Design review of a minibinder against a bacterial cupin

The starting design was an 83-residue helical minibinder that lay with its third helix across the surface of its target, a bacterial cupin type-2 domain-containing protein.

Target sequence: MIRCVRLLTGADQQSHVQIGRLDLSPGRNDDLVSAAMASTRVTAEETATGGTLAWHTAPVRQLVVTLAGTLVFTTRDGEEFTLAPGDVLLAEDTAGSGHQWRLVDDDPWRRLYIVLADGAEVPFLAD

Starting design: SRAALEAEIFRELQELQKDLAKLEAAERISPDSELSKRIKAKIASIKSKIAAAKSKSAGLKLLADMLEAKENTFKQLVYGNFQ

This is the structural model for those sequences.
Amino acid sequence: MIRCVRLLTGADQQSHVQIGRLDLSPGRNDDLVSAAMASTRVTAEETATGGTLAWHTAPVRQLVVTLAGTLVFTTRDGEEFTLAPGDVLLAEDTAGSGHQWRLVDDDPWRRLYIVLADGAEVPFLAD
Amino acid sequence: SRAALEAEIFRELQELQKDLAKLEAAERISPDSELSKRIKAKIASIKSKIAAAKSKSAGLKLLADMLEAKENTFKQLVYGNFQ
């Protein structure tokens, strides 16, 4: 199972959270695989422990794949969630009041950003 | 400025709530009089003004939050601090 959190802007212009997973199904050799997700760019980034970022929006619709570190994300409506190593964030709150995050363990936050192509389908299943 | 607008709305709410309390106290003294009918009309008007001021305050806060988030996102894109 690959945990995926979906973060999106509602009609109220607030960020909202859906906890879920990537939809995986049997492929070759008994591996579990998702549908392909069209993407345009991948970058890697590291933020030192103690890092935070004040209220902001996702700059583009993207996946954020956490490789190391534990993050707490907060929305203006008071929703809160963590990202830990192996978690995927589907960041879709590209407008509105935004979110903030803070790194809460001693590891740096190491992650990949995968920018999704316009109209790309993401195989997300809400819990 | 935004601070000036927020302070103005806050002062308006404080005055309206004070006036409402005085009128509600006066209403309890003389039910079913012509004065009571005029007091009830003023109470309704003040409650409407309070609701409008609260709606304006909520909208102003939302706009401020959206601008803050947009500015921080823009700073991250321009200064290379953003994901």
């Amino acid at each position: 199972m690959i945990r995926c959190v979906r973060l999106l802007t509602g009609a109220d212009q607030q960020s909202h959270v859906q906890i879920g997973r990537l939809d995986l199904s049997p492929g070759r050799n008994d591996d579990l695989v998702s549908a392909a997700m069209a993407s345009t760019r991948v970058t890697a980034e590291e933020t030192a422990t103690g890092g935070t970022l004040a209220w902001h929006t996702a700059p583009v619709r993207q996946l954020v794949v956490t490789l190391a570190g534990t993050l707490v994300f907060t929305t203006r409506d008071g929703e809160e969630f963590t990202l830990a190593p192996g978690d995927v964030l589907l960041a879709e709150d590209t407008a509105g009041s935004g979110h903030q995050w803070r790194l809460v363990d001693d590891d740096p936050w190491r992650r990949l950003y995968i920018v999704l192509a316009d109209g790309a389908e993401v195989p997300f299943l809400a819990d | 400025s935004r601070a000036a607008l927020e302070a103005e709305i806050f002062r308006e709410l404080q005055e309206l709530q004070k006036d409402l309390a005085k009128l509600e106290a006066a209403e309890r003294i003389s039910p079913d009089s012509e004065l009571s009918k005029r007091i009830k009309a003023k109470i309704a008007s003040i409650k409407s003004k309070i609701a409008a001021a609260k709606s304006k305050s909520a909208g102003l806060k939302l706009l401020a939050d959206m601008l803050e988030a947009k500015e921080n996102t823009f700073k991250q894109l321009v200064y290379g601090n953003f994901q």

That helix ran from the target's Gln13, past Arg76, Gly96 and Ser97, and along the loop from Leu53 to Pro59. The structures and the effects of every edit came from computer prediction, and none was measured.

The first variant changed the binder's Glu68 to Met. The glutamate had rested against the target's Trp55 and formed a salt bridge with its Arg76. Predicted affinity decreased sharply, and the complex could no longer be modelled reliably. Methionine has no charge to offer the arginine, which was the likely cost.

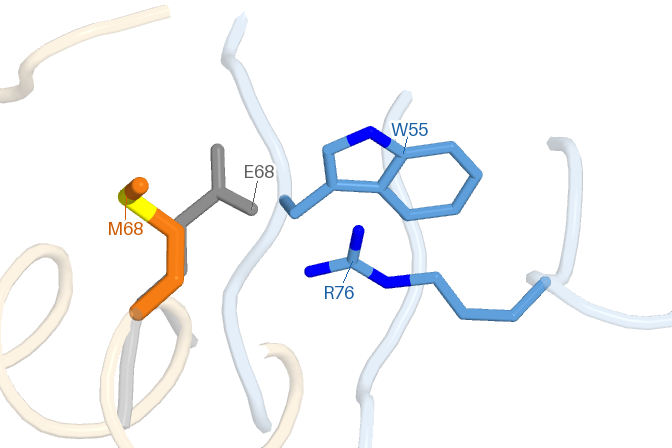
Glu68 to Met, overlaid on the parent's pose near the target's Trp55 and Arg76, with the old side chain gray, the new one orange and target residues blue. Each close-up shows one of several predicted models, with close polar atoms joined by dashes; the discussion ignores those that don't recur across predictions.

Lys54 to Gly altered a binder loop residue that had no regular contact with the target. This variant came out far ahead in the prediction and became the parent. The glycine made no contact either, but the binder shifted and its first helix joined the interface: Phe10 met the target's Gln13, while Gln17 lay against the target's Thr94 and hydrogen-bonded to its Pro59 backbone. The binder's Asp65 left the target's Ser97. Glycine allows unusual backbone angles, which may have let the helices settle differently.

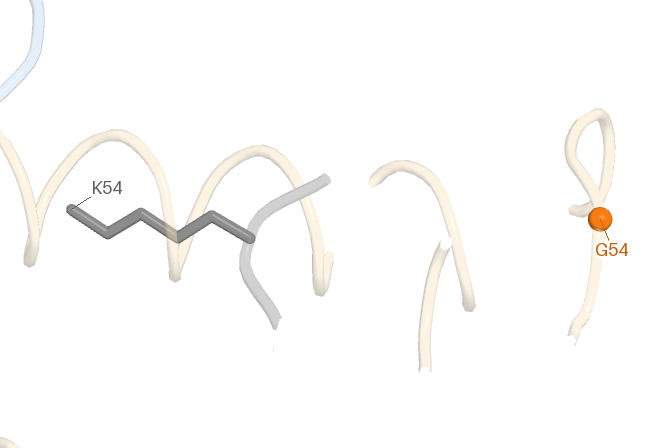
Lys54 to Gly, with the old binder overlaid on the new pose and no target residue near enough to draw.

Next came Asn72 to Tyr, in the third helix, where the asparagine had hydrogen-bonded to the backbone of the target's Trp55. Computed binding went down steeply. The tyrosine touched the target's Ala54, Trp55 and His56, but that hydrogen bond was gone, as were the binder's Gln17 hydrogen bond and Glu68's contact with the tryptophan. A large ring was apparently a poor substitute for a small amide paired with the backbone.

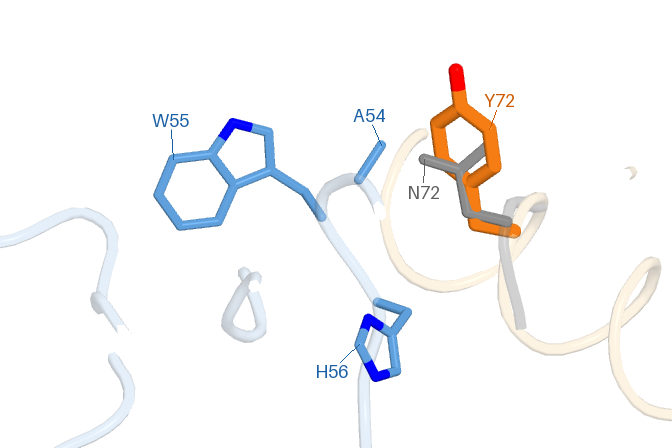
Asn72 to Tyr beside the target's Ala54, Trp55 and His56.

Glu68 to Asp was paired with Phe82 to His. The glutamate had engaged the target's Trp55 and Arg76, while the phenylalanine, in the binder's tail, had no lasting contact in this parent. The pair was predicted to be harmless, though no improvement. Asp68 kept the salt bridge without reaching the tryptophan, and His82 stayed unengaged, suggesting that charge mattered more than length at position 68.

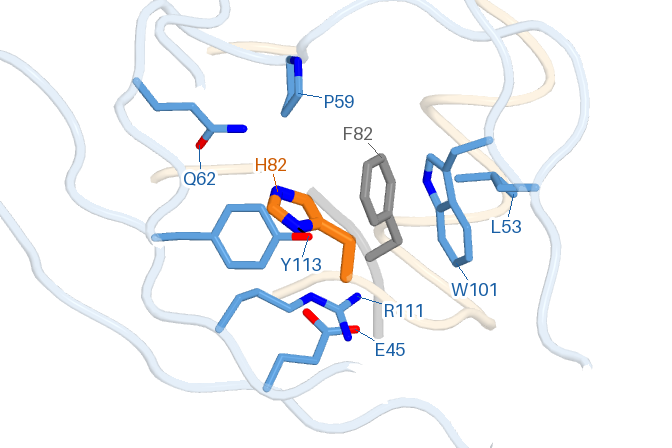
Phe82 to His, with target residues including Leu53, Pro59 and Tyr113.

Leu77 to Lys replaced a third-helix residue that had sat against the target's Pro59. Predicted affinity decreased. The lysine did not hold that contact, although the binder's Gln17 gained a hydrogen bond to the target's Thr94 backbone. A flexible, charged side chain was probably a poorer cover for the nonpolar proline ring.

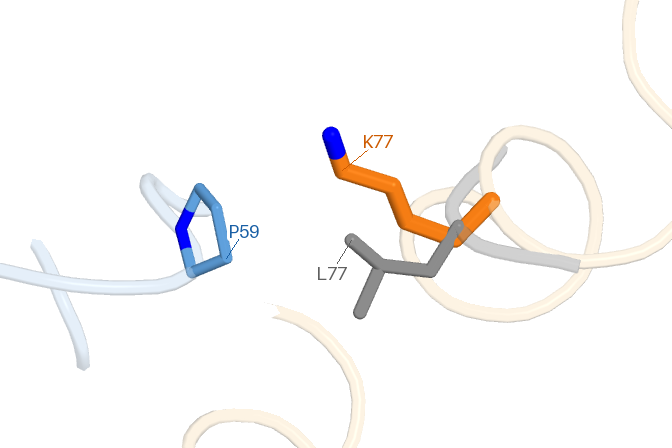
Leu77 to Lys near the target's Pro59.

Two tail edits followed, Asn81 to Arg and Gln83 to Tyr. The asparagine had only grazed the target's Glu45, and the glutamine had no settled partner. Computed binding held about level. Arg81 formed a salt bridge with that glutamate, and Tyr83 found no partner. A charge pair on a mobile tail may add little.

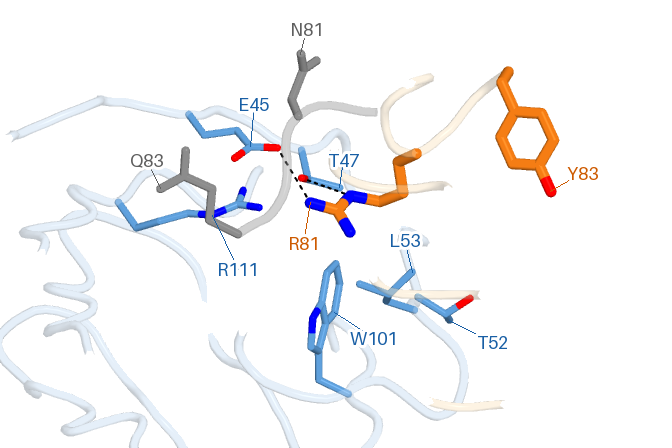
Asn81 to Arg and Gln83 to Tyr, with the old binder overlaid on the new pose, near target residues including Glu45, Leu53 and Arg111.

Another variant combined Glu24 to Asp, in the first helix, with Leu77 to Phe. The glutamate had formed a salt bridge with the target's Arg41 and touched its Pro59 and Val60, and the leucine had leaned on the same proline. The variant came out behind in the prediction. Both new residues kept those contacts, and the binder's Gln17 gained a bond to the target's Thr94 backbone. However, the binder's Thr73 lost a hydrogen bond to the target's Thr57 and its contact with Pro59, and the binder's Ala69 left the target's Ser97. The bulkier ring may have pushed the third helix away, though neither edit was tested alone.

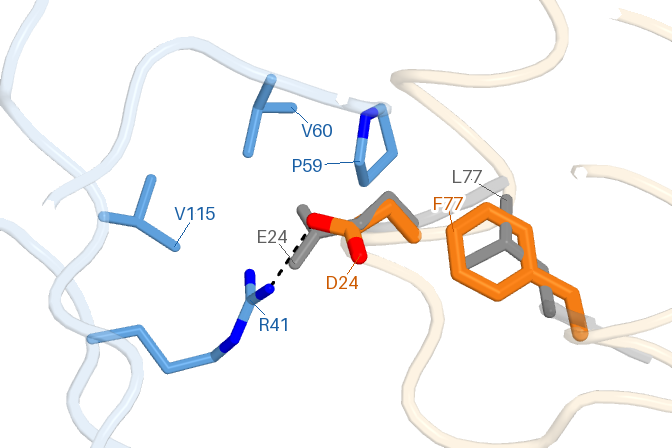
Glu24 to Asp and Leu77 to Phe around the target's Arg41, Pro59 and Val60.

Glu68 to Leu put a branched hydrocarbon in place of the acid that had met the target's Trp55 and Arg76. It was predicted to be very harmful, leaving no dependable binding pose. Set beside methionine and aspartate, it indicated that this position needed a negative charge.

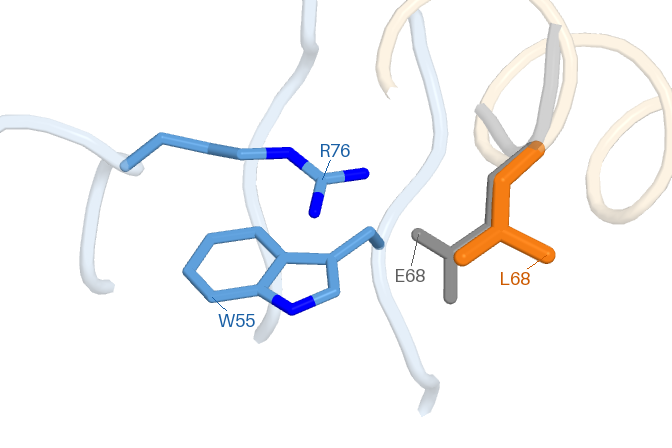
Glu68 to Leu, overlaid on the parent's pose near the target's Trp55 and Arg76.

Glu24 to Asp returned, this time with Phe82 to Gln. The glutamate had contacted the target's Arg41, Pro59 and Val60, and the phenylalanine had no regular partner. Predicted affinity increased, and this variant became the parent. Asp24 kept all those contacts and added a hydrogen bond from its own backbone to the arginine, while Gln82 remained free. The shorter acid may have drawn the helix closer, but the credit could not be divided between the edits.

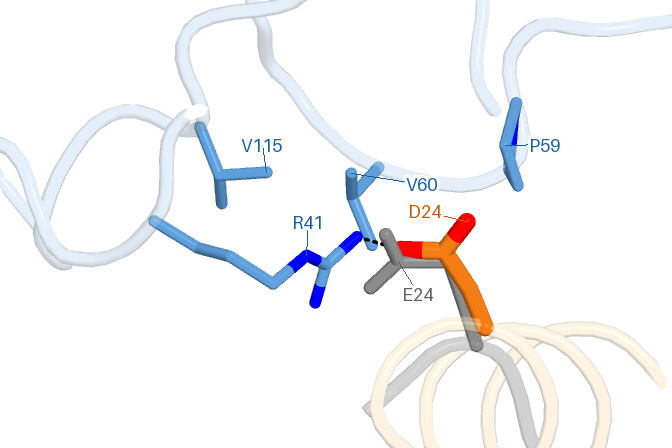
Glu24 to Asp beside the target's Arg41, Pro59 and Val60.

Leu62 to Val and Ala69 to His were made together in the third helix. The leucine had touched the target's Gln13, and the alanine its His56 and Ser97. The variant fell far behind in the prediction, with no trustworthy placement of the binder. Histidine may have been too large for the alanine's space, although the valine could also have contributed.

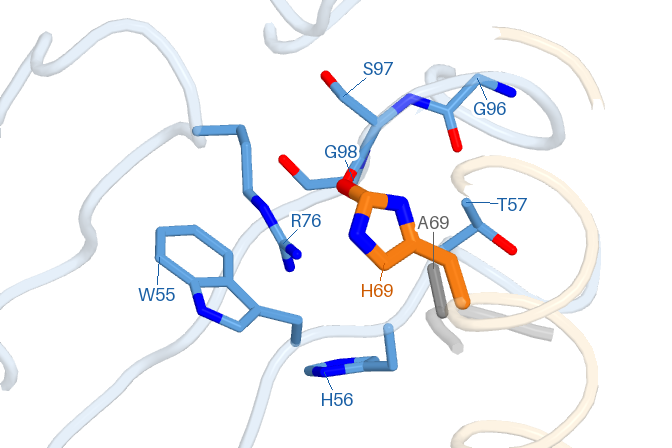
Ala69 to His among target residues including His56, Thr57 and Ser97.

Asp24 to Asn came with Gln76 to Asn. The aspartate had bound the target's Arg41 and touched its Pro59 and Val60, and the glutamine had lain against its Leu53. Predicted affinity was essentially unchanged. Asn24 lost the salt bridge but kept the other contacts, and Asn76 still reached the leucine. The binder's Gln17 gained a hydrogen bond to the target's Thr94, and its Glu68 slipped off the target's Trp55. Charge seemed less important at position 24 than at 68.

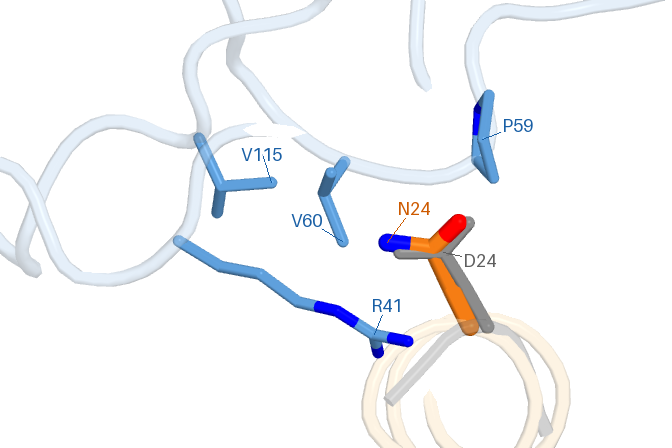
Asp24 to Asn beside the target's Arg41, Pro59 and Val60.

Asn81 to Arg was then tried alone, at a tail position with no consistent contact in this parent. It was predicted to be neutral. The arginine found no steady partner, so its earlier salt bridge did not recur.

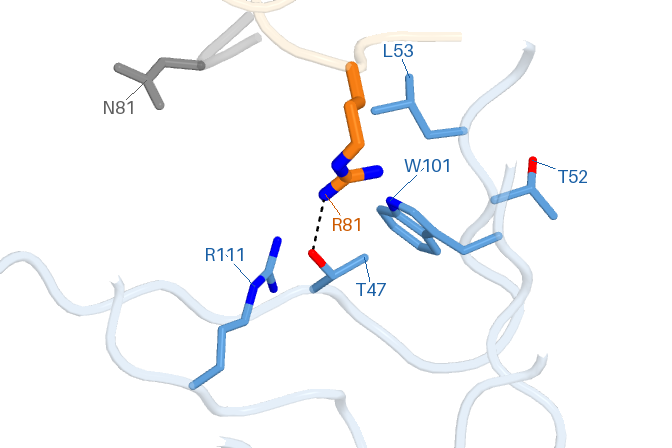
Asn81 to Arg, with the old binder overlaid on the new pose, near target residues including Thr52, Leu53 and Arg111.

Ala21 to Ser accompanied Asp65 to Pro. The alanine had brushed the target's Pro59 and Val60, while the aspartate had held the target's Arg76 through a salt bridge, close contact and a hydrogen bond from its own backbone. Computed binding went down. Ser21 made the same faint contacts, and Pro65 kept only the hydrogen bond. The binder's Asp24 also left the target's Val60, and its Glu68 left the target's Trp55. Losing an acid and placing proline in a helix were plausible causes, though the serine could not be excluded.

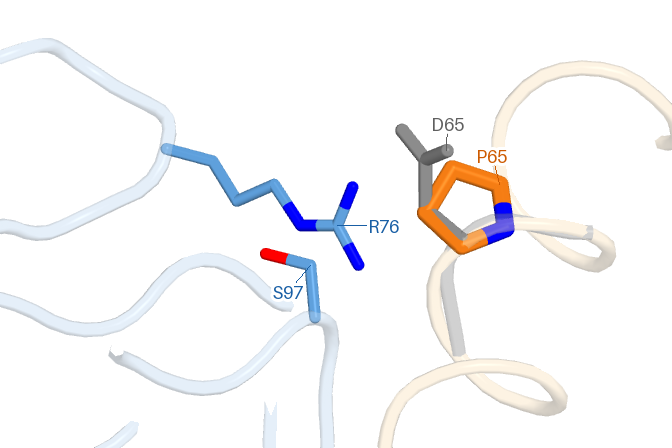
Asp65 to Pro near the target's Arg76 and Ser97.

Ala69 to Val enlarged the binder residue tucked against the target's His56 and Ser97. Predicted affinity dropped a long way. The valine additionally touched the target's Trp55 and Thr57, and the binder's Gln76 gained a hydrogen bond to the target's His56. But the first helix loosened, with Phe10 and Gln17 losing their contacts with the target's Gln13 and Thr94, and Asp24 its salt bridge. Two extra methyl groups were probably enough to wedge the binder out of position.

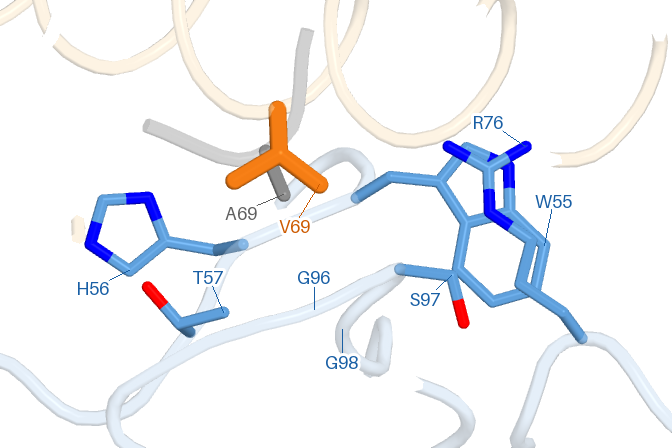
Ala69 to Val among target residues including Trp55, His56, Thr57 and Ser97.

Arg28 to Glu reversed a charge in a binder loop that made no regular target contact. The prediction hardly moved, and the glutamate likewise stayed clear of the target.

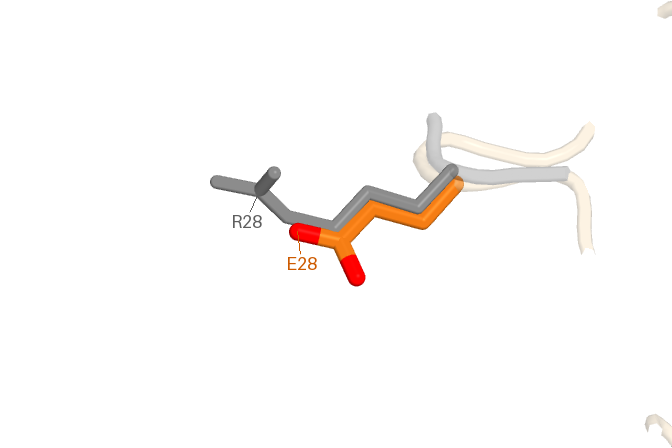
Arg28 to Glu, with no target residue near enough to draw.

Glu71 to Thr changed a third-helix residue with no steady partner on the target. Computed binding stayed about the same. The threonine had none either, consistent with a position facing away from the interface.

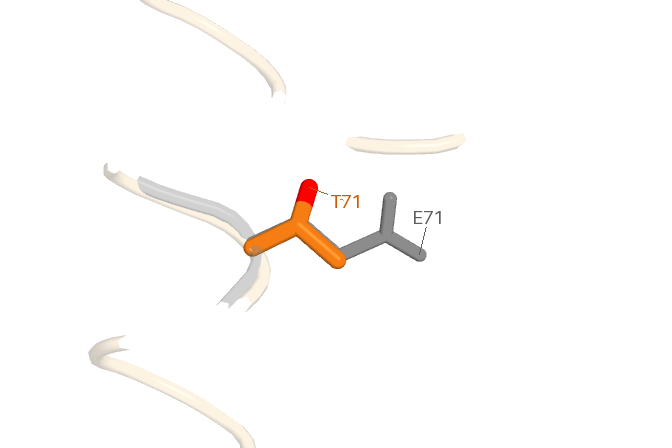
Glu71 to Thr, with no target residue within drawing range.

Leu62 to Gln made a polar residue of the leucine that had rested on the target's Gln13. The edit was predicted to be harmful. The glutamine gave up that contact and hydrogen-bonded to the target's Asp12 backbone, a bond that apparently did not repay the lost nonpolar contact.

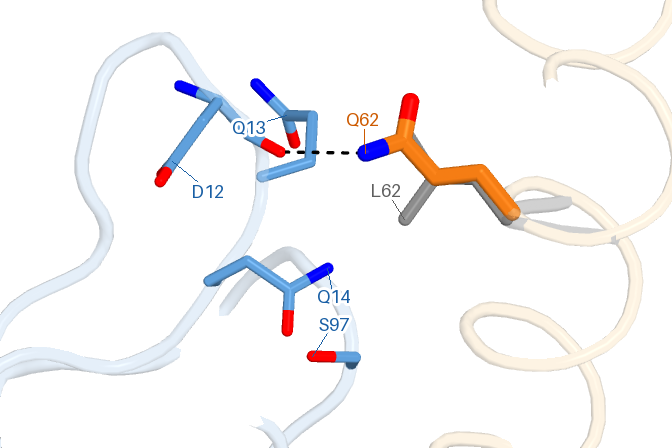
Leu62 to Gln near the target's Asp12, Gln13, Gln14 and Ser97.

The best design carried Lys54 to Gly, Glu24 to Asp and Phe82 to Gln. It came out far ahead of the start in the prediction, with a confidently modelled interface.

Final design: SRAALEAEIFRELQELQKDLAKLDAAERISPDSELSKRIKAKIASIKSKIAAAGSKSAGLKLLADMLEAKENTFKQLVYGNQQ

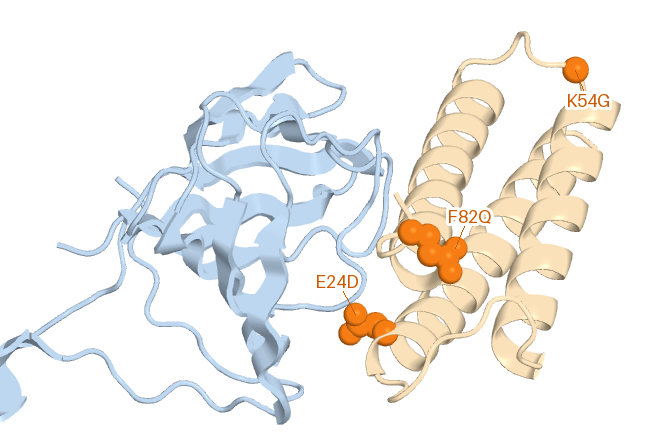
The whole final complex, with the target pale blue, the binder pale orange and the side chains that differ from the start as orange spheres.

Overall, the predictions favored a third helix seated closely on the target, supported by the first. They favored acids facing the target's Arg76, with Glu or Asp at binder position 68 and, less certainly, Asp at 65. They preferred a small alanine at 69, asparagine at 72 for the target's Trp55 backbone, and leucines at 62 and 77 against the target's Gln13 and Pro59. The binder's Met66, Lys70 and Thr73 also contacted the target but were never varied.

Glycine at binder position 54 was favored, apparently for bringing Phe10 and Gln17 onto the target, and either Asp or Asn served at 24 beside the target's Arg41. Binder positions 28 and 71 and the tail appeared tolerant. The predictions argued against nonpolar residues at 68, added bulk at 69, 72 and probably 77, polar replacements for the two leucines, and probably proline at 65.